The target is the type II restriction enzyme MthTI.

Target sequence: MSNLLQAIMNIKSIQERNLGSYKGVQDSKNRMNQMGVTLEVFLKDAFCNTFDIENKDLVYSEYFSYLGNQNNPPDMILKGGDAVEVKKITGIKTSIQLNSSYPKSKLFVSDSRITEACKNCEDWEVKDIIYAIGTIPNRVLKLMFFVYGDCYAASPSIYQRIVEEVKGGLHSTGLEFSETNELGRINRVDPLGITDLRVRGMWIIKHPIKVFKNIIPPESIKNNNFNLIALMKAEKYKQFPKKDRKRIEAEDNIEVTDVKIKDPDNPAKLLDSVLVRYDEI

Starting nanobody, numbered sequentially along the chain: EVQLVESGGGVVQPGGSLRLSCAASGFTFSMFWMSWVRQAPGKGPEWVSAISNKNFFTYYADSVKGRFTISRDNSKNTLYLQMNSLRPEDTALYYCARWGYSDTMDQSSSQGTLVTVSS

Co-folded model of the target and the binder:
Amino acid sequence: MSNLLQAIMNIKSIQERNLGSYKGVQDSKNRMNQMGVTLEVFLKDAFCNTFDIENKDLVYSEYFSYLGNQNNPPDMILKGGDAVEVKKITGIKTSIQLNSSYPKSKLFVSDSRITEACKNCEDWEVKDIIYAIGTIPNRVLKLMFFVYGDCYAASPSIYQRIVEEVKGGLHSTGLEFSETNELGRINRVDPLGITDLRVRGMWIIKHPIKVFKNIIPPESIKNNNFNLIALMKAEKYKQFPKKDRKRIEAEDNIEVTDVKIKDPDNPAKLLDSVLVRYDEI
Amino acid sequence: EVQLVESGGGVVQPGGSLRLSCAASGFTFSMFWMSWVRQAPGKGPEWVSAISNKNFFTYYADSVKGRFTISRDNSKNTLYLQMNSLRPEDTALYYCARWGYSDTMDQSSSQGTLVTVSS
Repeated sequence: MSNLLQAIMNIKSIQERNLGSYKGVQDSKNRMNQMGVTLEVFLKDAFCNTFDIENKDLVYSEYFSYLGNQNNPPDMILKGGDAVEVKKITGIKTSIQLNSSYPKSKLFVSDSRITEACKNCEDWEVKDIIYAIGTIPNRVLKLMFFVYGDCYAASPSIYQRIVEEVKGGLHSTGLEFSETNELGRINRVDPLGITDLRVRGMWIIKHPIKVFKNIIPPESIKNNNFNLIALMKAEKYKQFPKKDRKRIEAEDNIEVTDVKIKDPDNPAKLLDSVLVRYDEI
Repeated sequence: EVQLVESGGGVVQPGGSLRLSCAASGFTFSMFWMSWVRQAPGKGPEWVSAISNKNFFTYYADSVKGRFTISRDNSKNTLYLQMNSLRPEDTALYYCARWGYSDTMDQSSSQGTLVTVSS
């Protein structure tokens, strides 16, 4: 059905079609802003190629097995394909807030943070997850960065060990804790018994521009009107349909490049990876 | 193995021009962005320019923009740097490198080519 390579080509197509309408007041608009849509809707349209279609919900139901809410990952699942988590930030290279969920290398059906609807949307146990990170200064989409979780996040055991160490430290204080899925909760800590303390991990992660600065020329972000960057392991790229790989490799103004990145679990190791770029000057 | 061999350096007066070449072997040249890096005497490496694998995108450091032109010929596995309006501060040892393959240049086969700009 749909996949990231198709979404990339659809974004390129819509960006090129409307470049001639940017004069005057309209110079402050891009694809997303011109359509008056959120980054999440823009991305749904990218996967479905529905930028100019009125009855989008019927098409969305054909391409997505799950569309989520703001409280639970992921934001969407492509039918028979990847999960997508959308992050919007307003500053270039601003760190990304993940709240109480540590970053995921993969999405597991056993994850306690996903909804029952997400668990049951397909027959699945593990999915690749795309972090779709849009940098939108002054309401203009300047950078769309797609990075697979297994290029970016460490294995769950690394984060889980930290959580367990912190929980252990809190229990050693001698304070009386309530049972919780959070790191800790202490109820009624004031004399009137009207104040609770919640201890939560508020996870943040560096923007992929900072993480992958060695594979992105330093001038390409500040000098372009729009940058699209996608990063995946070489083995993931090879799993896309051959037809889609041949199409994107033949596209004018799209570069598909072999790169190496540091393994998130062990930075002494390098992973064979593919970088896809569409730069709009 | 990967080999990058630079040539075309020399001595030139301010305002002059030189064209550097980089012959590449041991990898699929057309699948990699390529870059030029220079190192002036007593200074650390300075990134100069980069070019995408199919020539769609070129990028330049501010210090050389408008004066230098990067290009490549994928049929000959060769990278080029046309340097015009040369200044004394362009004096350096120039290296080519694959962009995005590691944190460092592939220096095992590279000695660079010296450019000296002096009156």

Every structure and binding outcome here is a computer prediction, and none has been measured.

The first trial is F56T, and predicted affinity goes down. The binder's Phe56 lies against target residues Asp252 through Glu255, where a loop runs into a strand. Threonine keeps the backbone hydrogen bond to Glu255 and adds one from its hydroxyl, but no longer reaches Asp252 or Ile254. Other contacts shift too, including a lost backbone bond between binder Met31 and target Asp258. The new polar contact apparently cannot make up for the ring, so the starting design remains the reference, the best design so far.

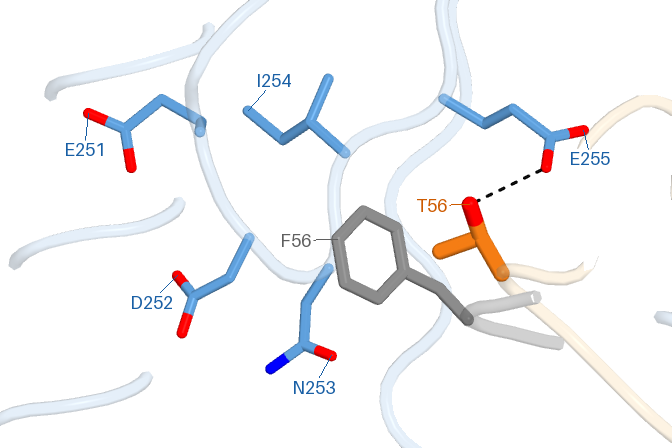
F56T beside target Glu251 to Glu255, with the old side chain gray, the new one orange and target residues blue. Each close-up shows one of several predicted models, with close polar atoms joined by dashes; the text counts only contacts that most of the models share.

In terms of predicted binding, G100N is a large step backward from the reference. The binder's Gly100 makes a backbone-to-backbone hydrogen bond with Lys260 on a target strand. With asparagine, the complex cannot be placed reliably, so there are no new contacts to read. I suspect the close approach of the main chains leaves little room for a side chain.

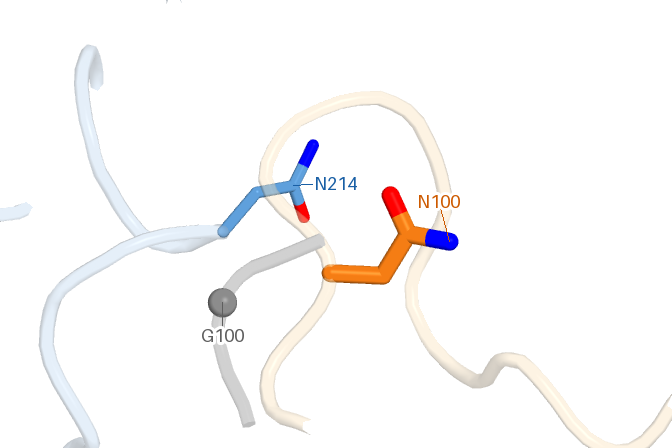
G100N near target Asn214, with the old binder superposed on the new pose.

The F56Y variant, set against the reference, is modelled as a far weaker binder. Tyrosine adds only a hydroxyl to the ring that covers target Asp252 to Glu255, yet no trustworthy binding mode emerges. Burying that hydroxyl may be costly, which would fit with polar threonine also doing worse. Phe56 stays.

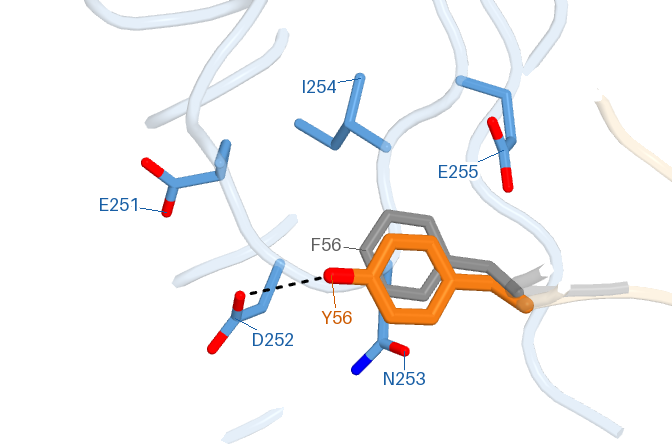
F56Y with target residues Glu251 to Glu255.

As for K54Q, the design ends up binding much worse in the prediction. The binder's Lys54 donates hydrogen bonds to the target backbone at Glu249 and Ile254, and both packs and bonds against Glu255. The glutamine variant's position is uncertain. Being shorter and neutral, glutamine probably lacks the reach and charge that suit this acidic patch.

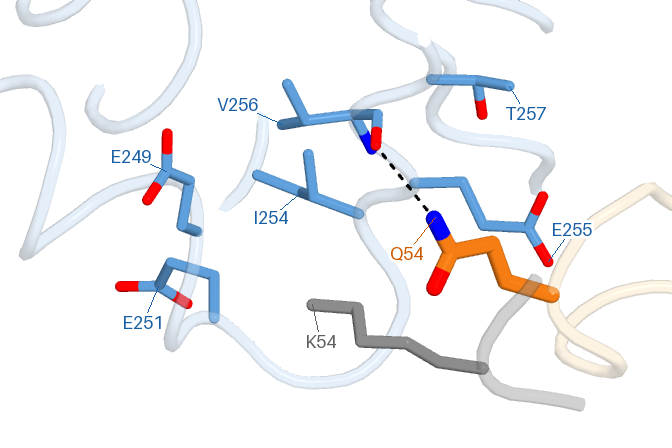
K54Q among target Glu249, Glu251 and Ile254 to Thr257.

Relative to the reference, S102G slightly strengthens the computed association. The binder's Ser102 has no consistent partner, whereas Gly102 uses its backbone to hydrogen bond with target Asn214 and the main chain of Lys260. Removing the side chain may let the loop settle more comfortably. This variant becomes the reference.

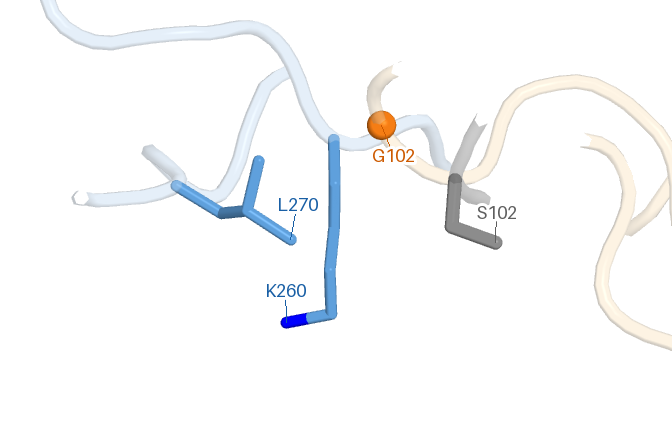
S102G near target Lys260 and Leu270.

The G100S variant is expected to show far weaker binding than the reference. Even this small side chain leaves the docking unresolved, so I cannot say whether the backbone bond to target Lys260 survives. Together with asparagine, it suggests that binder position 100 depends on glycine's size or backbone freedom.

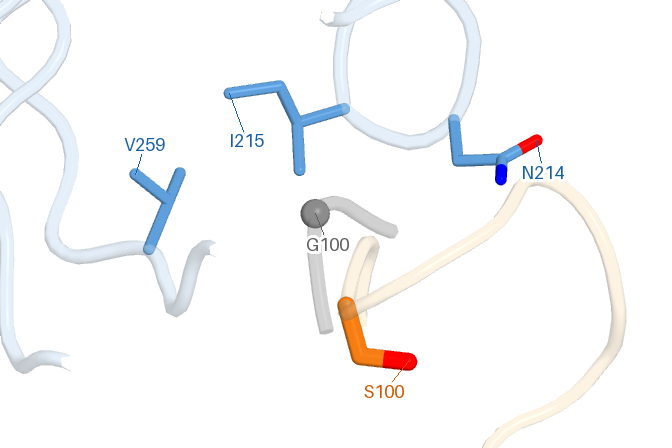
G100S with target Asn214, Ile215 and Val259.

With S52L, predicted affinity falls sharply. The binder's Ser52 sits against target Glu255 and hydrogen bonds to it, while the leucine variant gives no dependable structure of the complex. Replacing a small donor with a bulky hydrocarbon beside a carboxylate likely costs the bond and crowds the site.

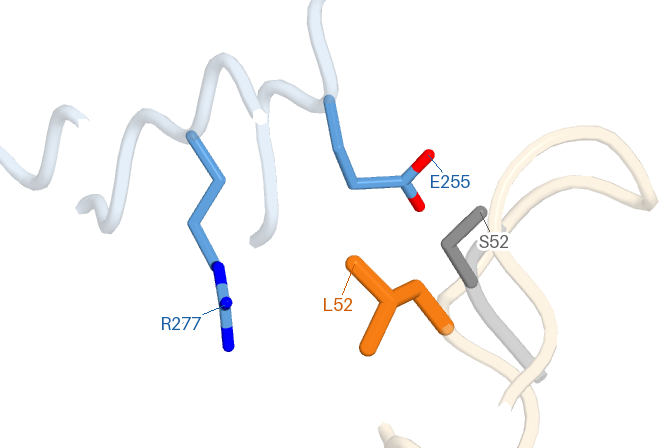
S52L beside target Glu255 and Arg277.

For modelled binding, N53S is a major setback relative to the reference. The binder's Asn53 hydrogen bonds to target Glu255 and the backbone of Val256. Serine may be too short to span these partners, though the variant's geometry is too uncertain to check.

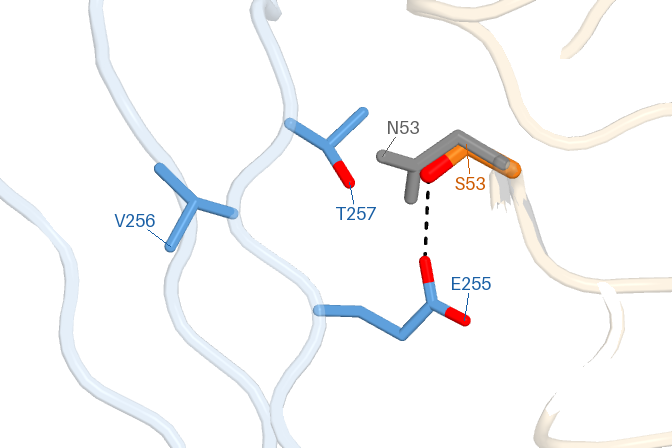
N53S alongside target Glu255, Val256 and Thr257.

Set against the same reference, N53I is also predicted to be a much weaker binder. Isoleucine cannot reproduce asparagine's side-chain bonds to target Glu255 and Val256, and its branching could crowd the strand. Again, there is no reliable arrangement to inspect.

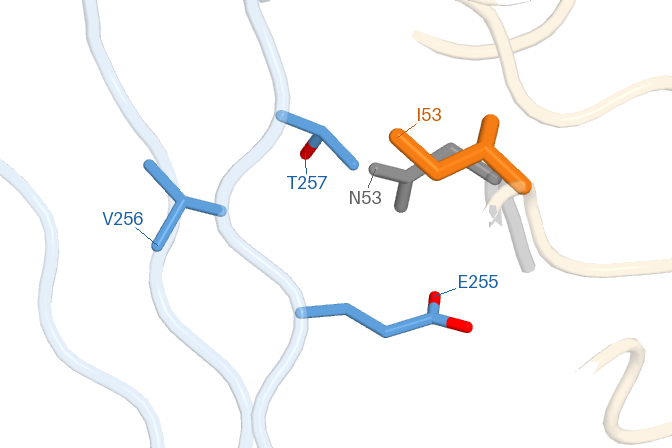
N53I alongside target Glu255, Val256 and Thr257.

With N53G, the nanobody ends up with better predicted binding. Gly53 gives up asparagine's side-chain bonds and engages target Glu255 through its backbone. Binder Lys54 gains a bond to the target backbone at Glu251, and binder Tyr59 and Tyr101 gain packing on Pro217 and Val259 respectively, although some packing on target Glu219 is lost. Missing asparagine bonds therefore cannot alone explain the serine and isoleucine results. More likely, glycine permits a loop conformation that they cannot adopt. The swap joins S102G in the reference.

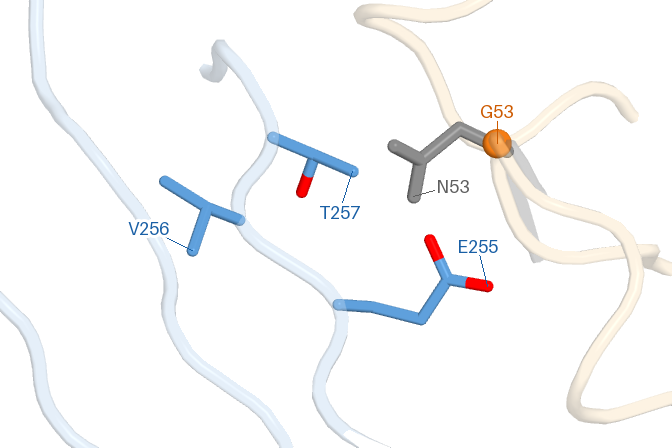
N53G alongside target Glu255, Val256 and Thr257.

Relative to that reference, M31K strengthens the modelled association. Both binder residues pair backbone to backbone with target Asp258, but lysine loses methionine's packing there, and a little packing disappears elsewhere. The contacts do not explain the gain. A positive charge near an acidic surface may help, although no salt bridge appears. Lys31 is carried forward.

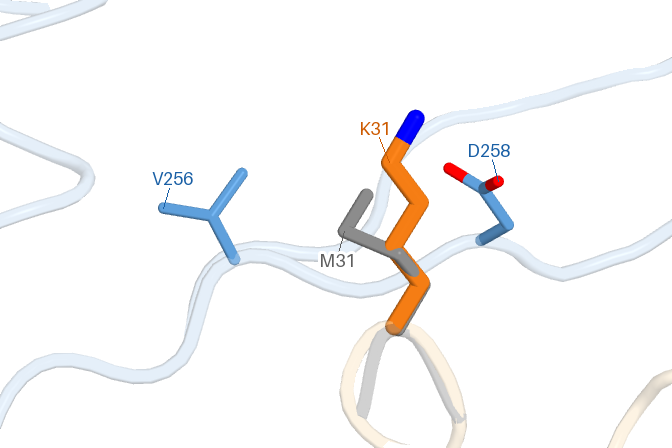
M31K near target Val256 and Asp258.

The K31Y variant is expected to bind far more weakly than the new reference. Where binder Lys31 holds a backbone bond to target Asp258, tyrosine yields no convincing placement. A rigid ring may fit poorly in a spot that accommodates flexible methionine and lysine.

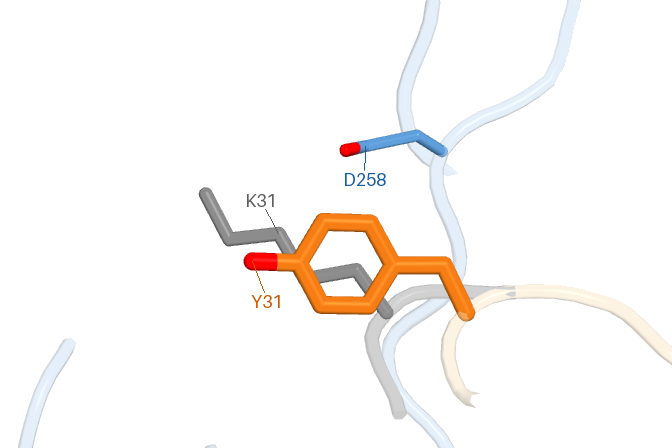
K31Y beside target Asp258.

F57W nudges predicted affinity slightly up. The binder's Phe57 rests on target Asn253, Glu255, Arg277, Tyr278 and Asp279. Tryptophan keeps all of these and extends to Ile254 and Ile281, while binder Asn55 picks up bonds to the target backbone at Asn253 and Ile254. The larger ring seems to cover this surface better, with the benefit perhaps trimmed by packing lost from binder Trp33, Lys54 and Phe56. Trp57 enters the reference.

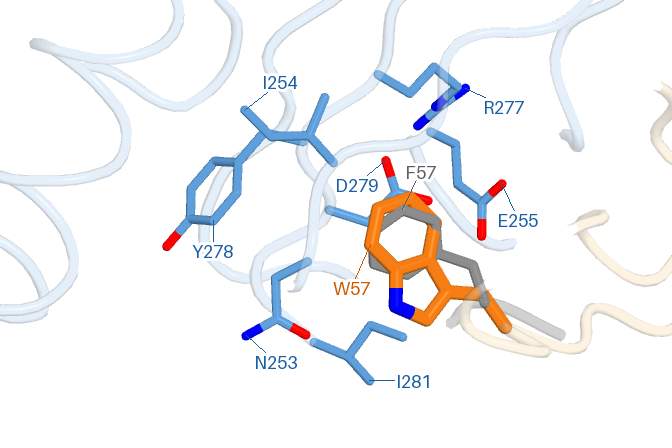
F57W with target Asn253 to Glu255, Arg277 to Asp279, and Ile281.

In terms of computed binding, W99L is neither a clear gain nor a clear loss. The binder's Trp99 lies on target Asn214, Ile215 and Ile216, whereas leucine touches Ile215 and Pro217. Elsewhere, some packing returns while binder Lys54 and Asn55 lose bonds to the target backbone. Either hydrophobic side chain appears adequate for this largely nonpolar patch, and the reference keeps Trp99.

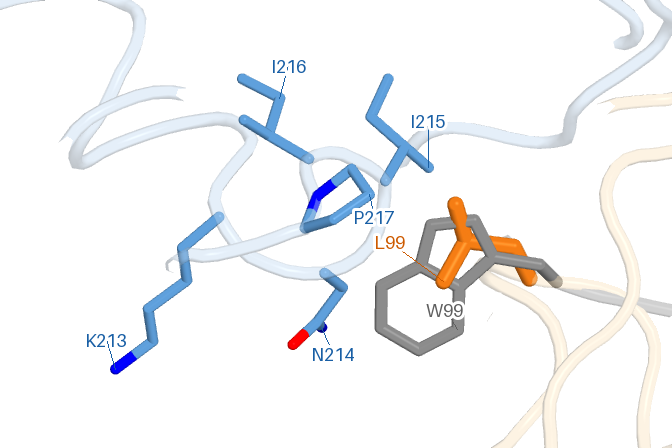
W99L against target Lys213 to Pro217.

The G102A variant, compared with the reference, is a weaker binder in the prediction. In the current reference, binder Gly102 only grazes target Lys260 and Leu270. Alanine makes the backbone bonds to Asn214 and Lys260 seen earlier with glycine, but binder Trp99 loses its packing on Ile215, as does Tyr101 on Asp258 and Val259. Those bonds are evidently not enough. As with serine, a side chain here may disturb how the loop sits, and Gly102 stays.

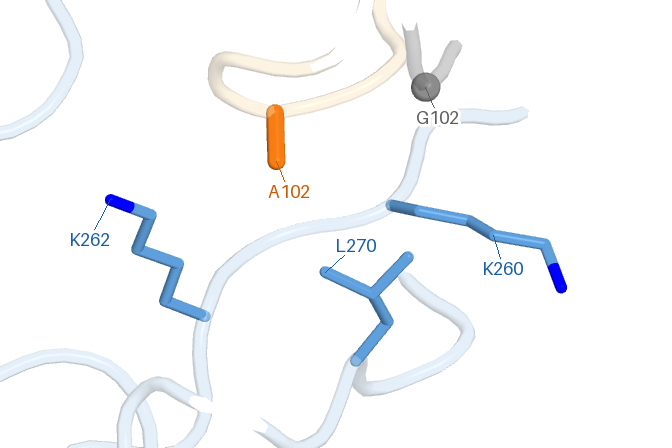
G102A near target Lys260, Lys262 and Leu270, with the old binder superposed on the new pose.

As for G100E, predicted binding ends up far worse. Glutamate retains the backbone bond to target Lys260, but the binder's neighbouring Tyr101 comes away from Asp258 and Val259. Contacts gained by binder Trp33 and Gly102 do not compensate. Repulsion from target Asp258 could contribute, but since neutral asparagine and serine also fare badly, the simpler inference is that this position tolerates side chains poorly.

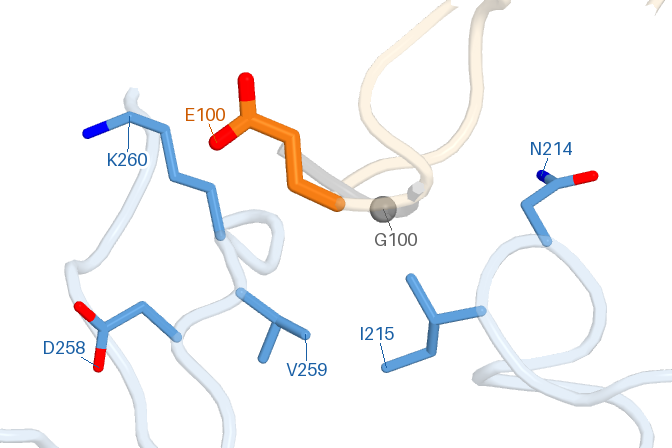
G100E with target Asn214, Ile215 and Asp258 to Lys260.

The best design overall is M31K/N53G/F57W/S102G, which has a confidently modelled interface and is predicted to bind far better than the start.

Its sequence: EVQLVESGGGVVQPGGSLRLSCAASGFTFSKFWMSWVRQAPGKGPEWVSAISGKNFWTYYADSVKGRFTISRDNSKNTLYLQMNSLRPEDTALYYCARWGYGDTMDQSSSQGTLVTVSS

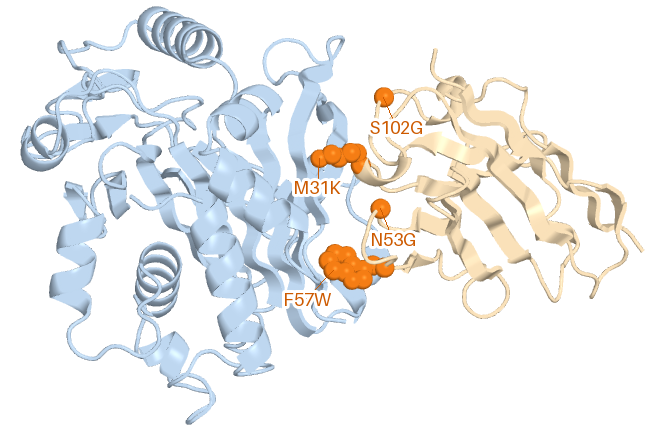
The whole final complex, with the target pale blue, the binder pale orange and side chains that differ from the start as orange spheres.

The predictions favor a binder that follows the target's Glu255 to Lys260 strand closely, with backbone hydrogen bonds from binder position 31 to Asp258 and from position 100 to Lys260. Glycine is the preferred residue among those tried at binder positions 53, 100 and 102, probably because it lets the loops fit against this strand. Around target Glu255 and the acidic stretch before it, the binder does best with a small hydrogen-bond donor at 52 and a long, positive lysine at 54. Lysine is also favored at 31.

Aromatic residues supply much of the packing: binder Phe56 is preferred to both polar alternatives, and Trp57 has a slight edge over phenylalanine. Position 99 accepts either tryptophan or leucine against target Ile215. Binder Trp33, Tyr59 and Tyr101 add further packing, and Asp62 and Lys65 form salt bridges with target Lys222 and Glu219, though no swap tests these positions. The predictions argue against leucine's bulk at 52, serine or isoleucine at 53, neutral glutamine at 54, a hydroxyl at 56, a tyrosine ring at 31, and adding a side chain at 100 or 102.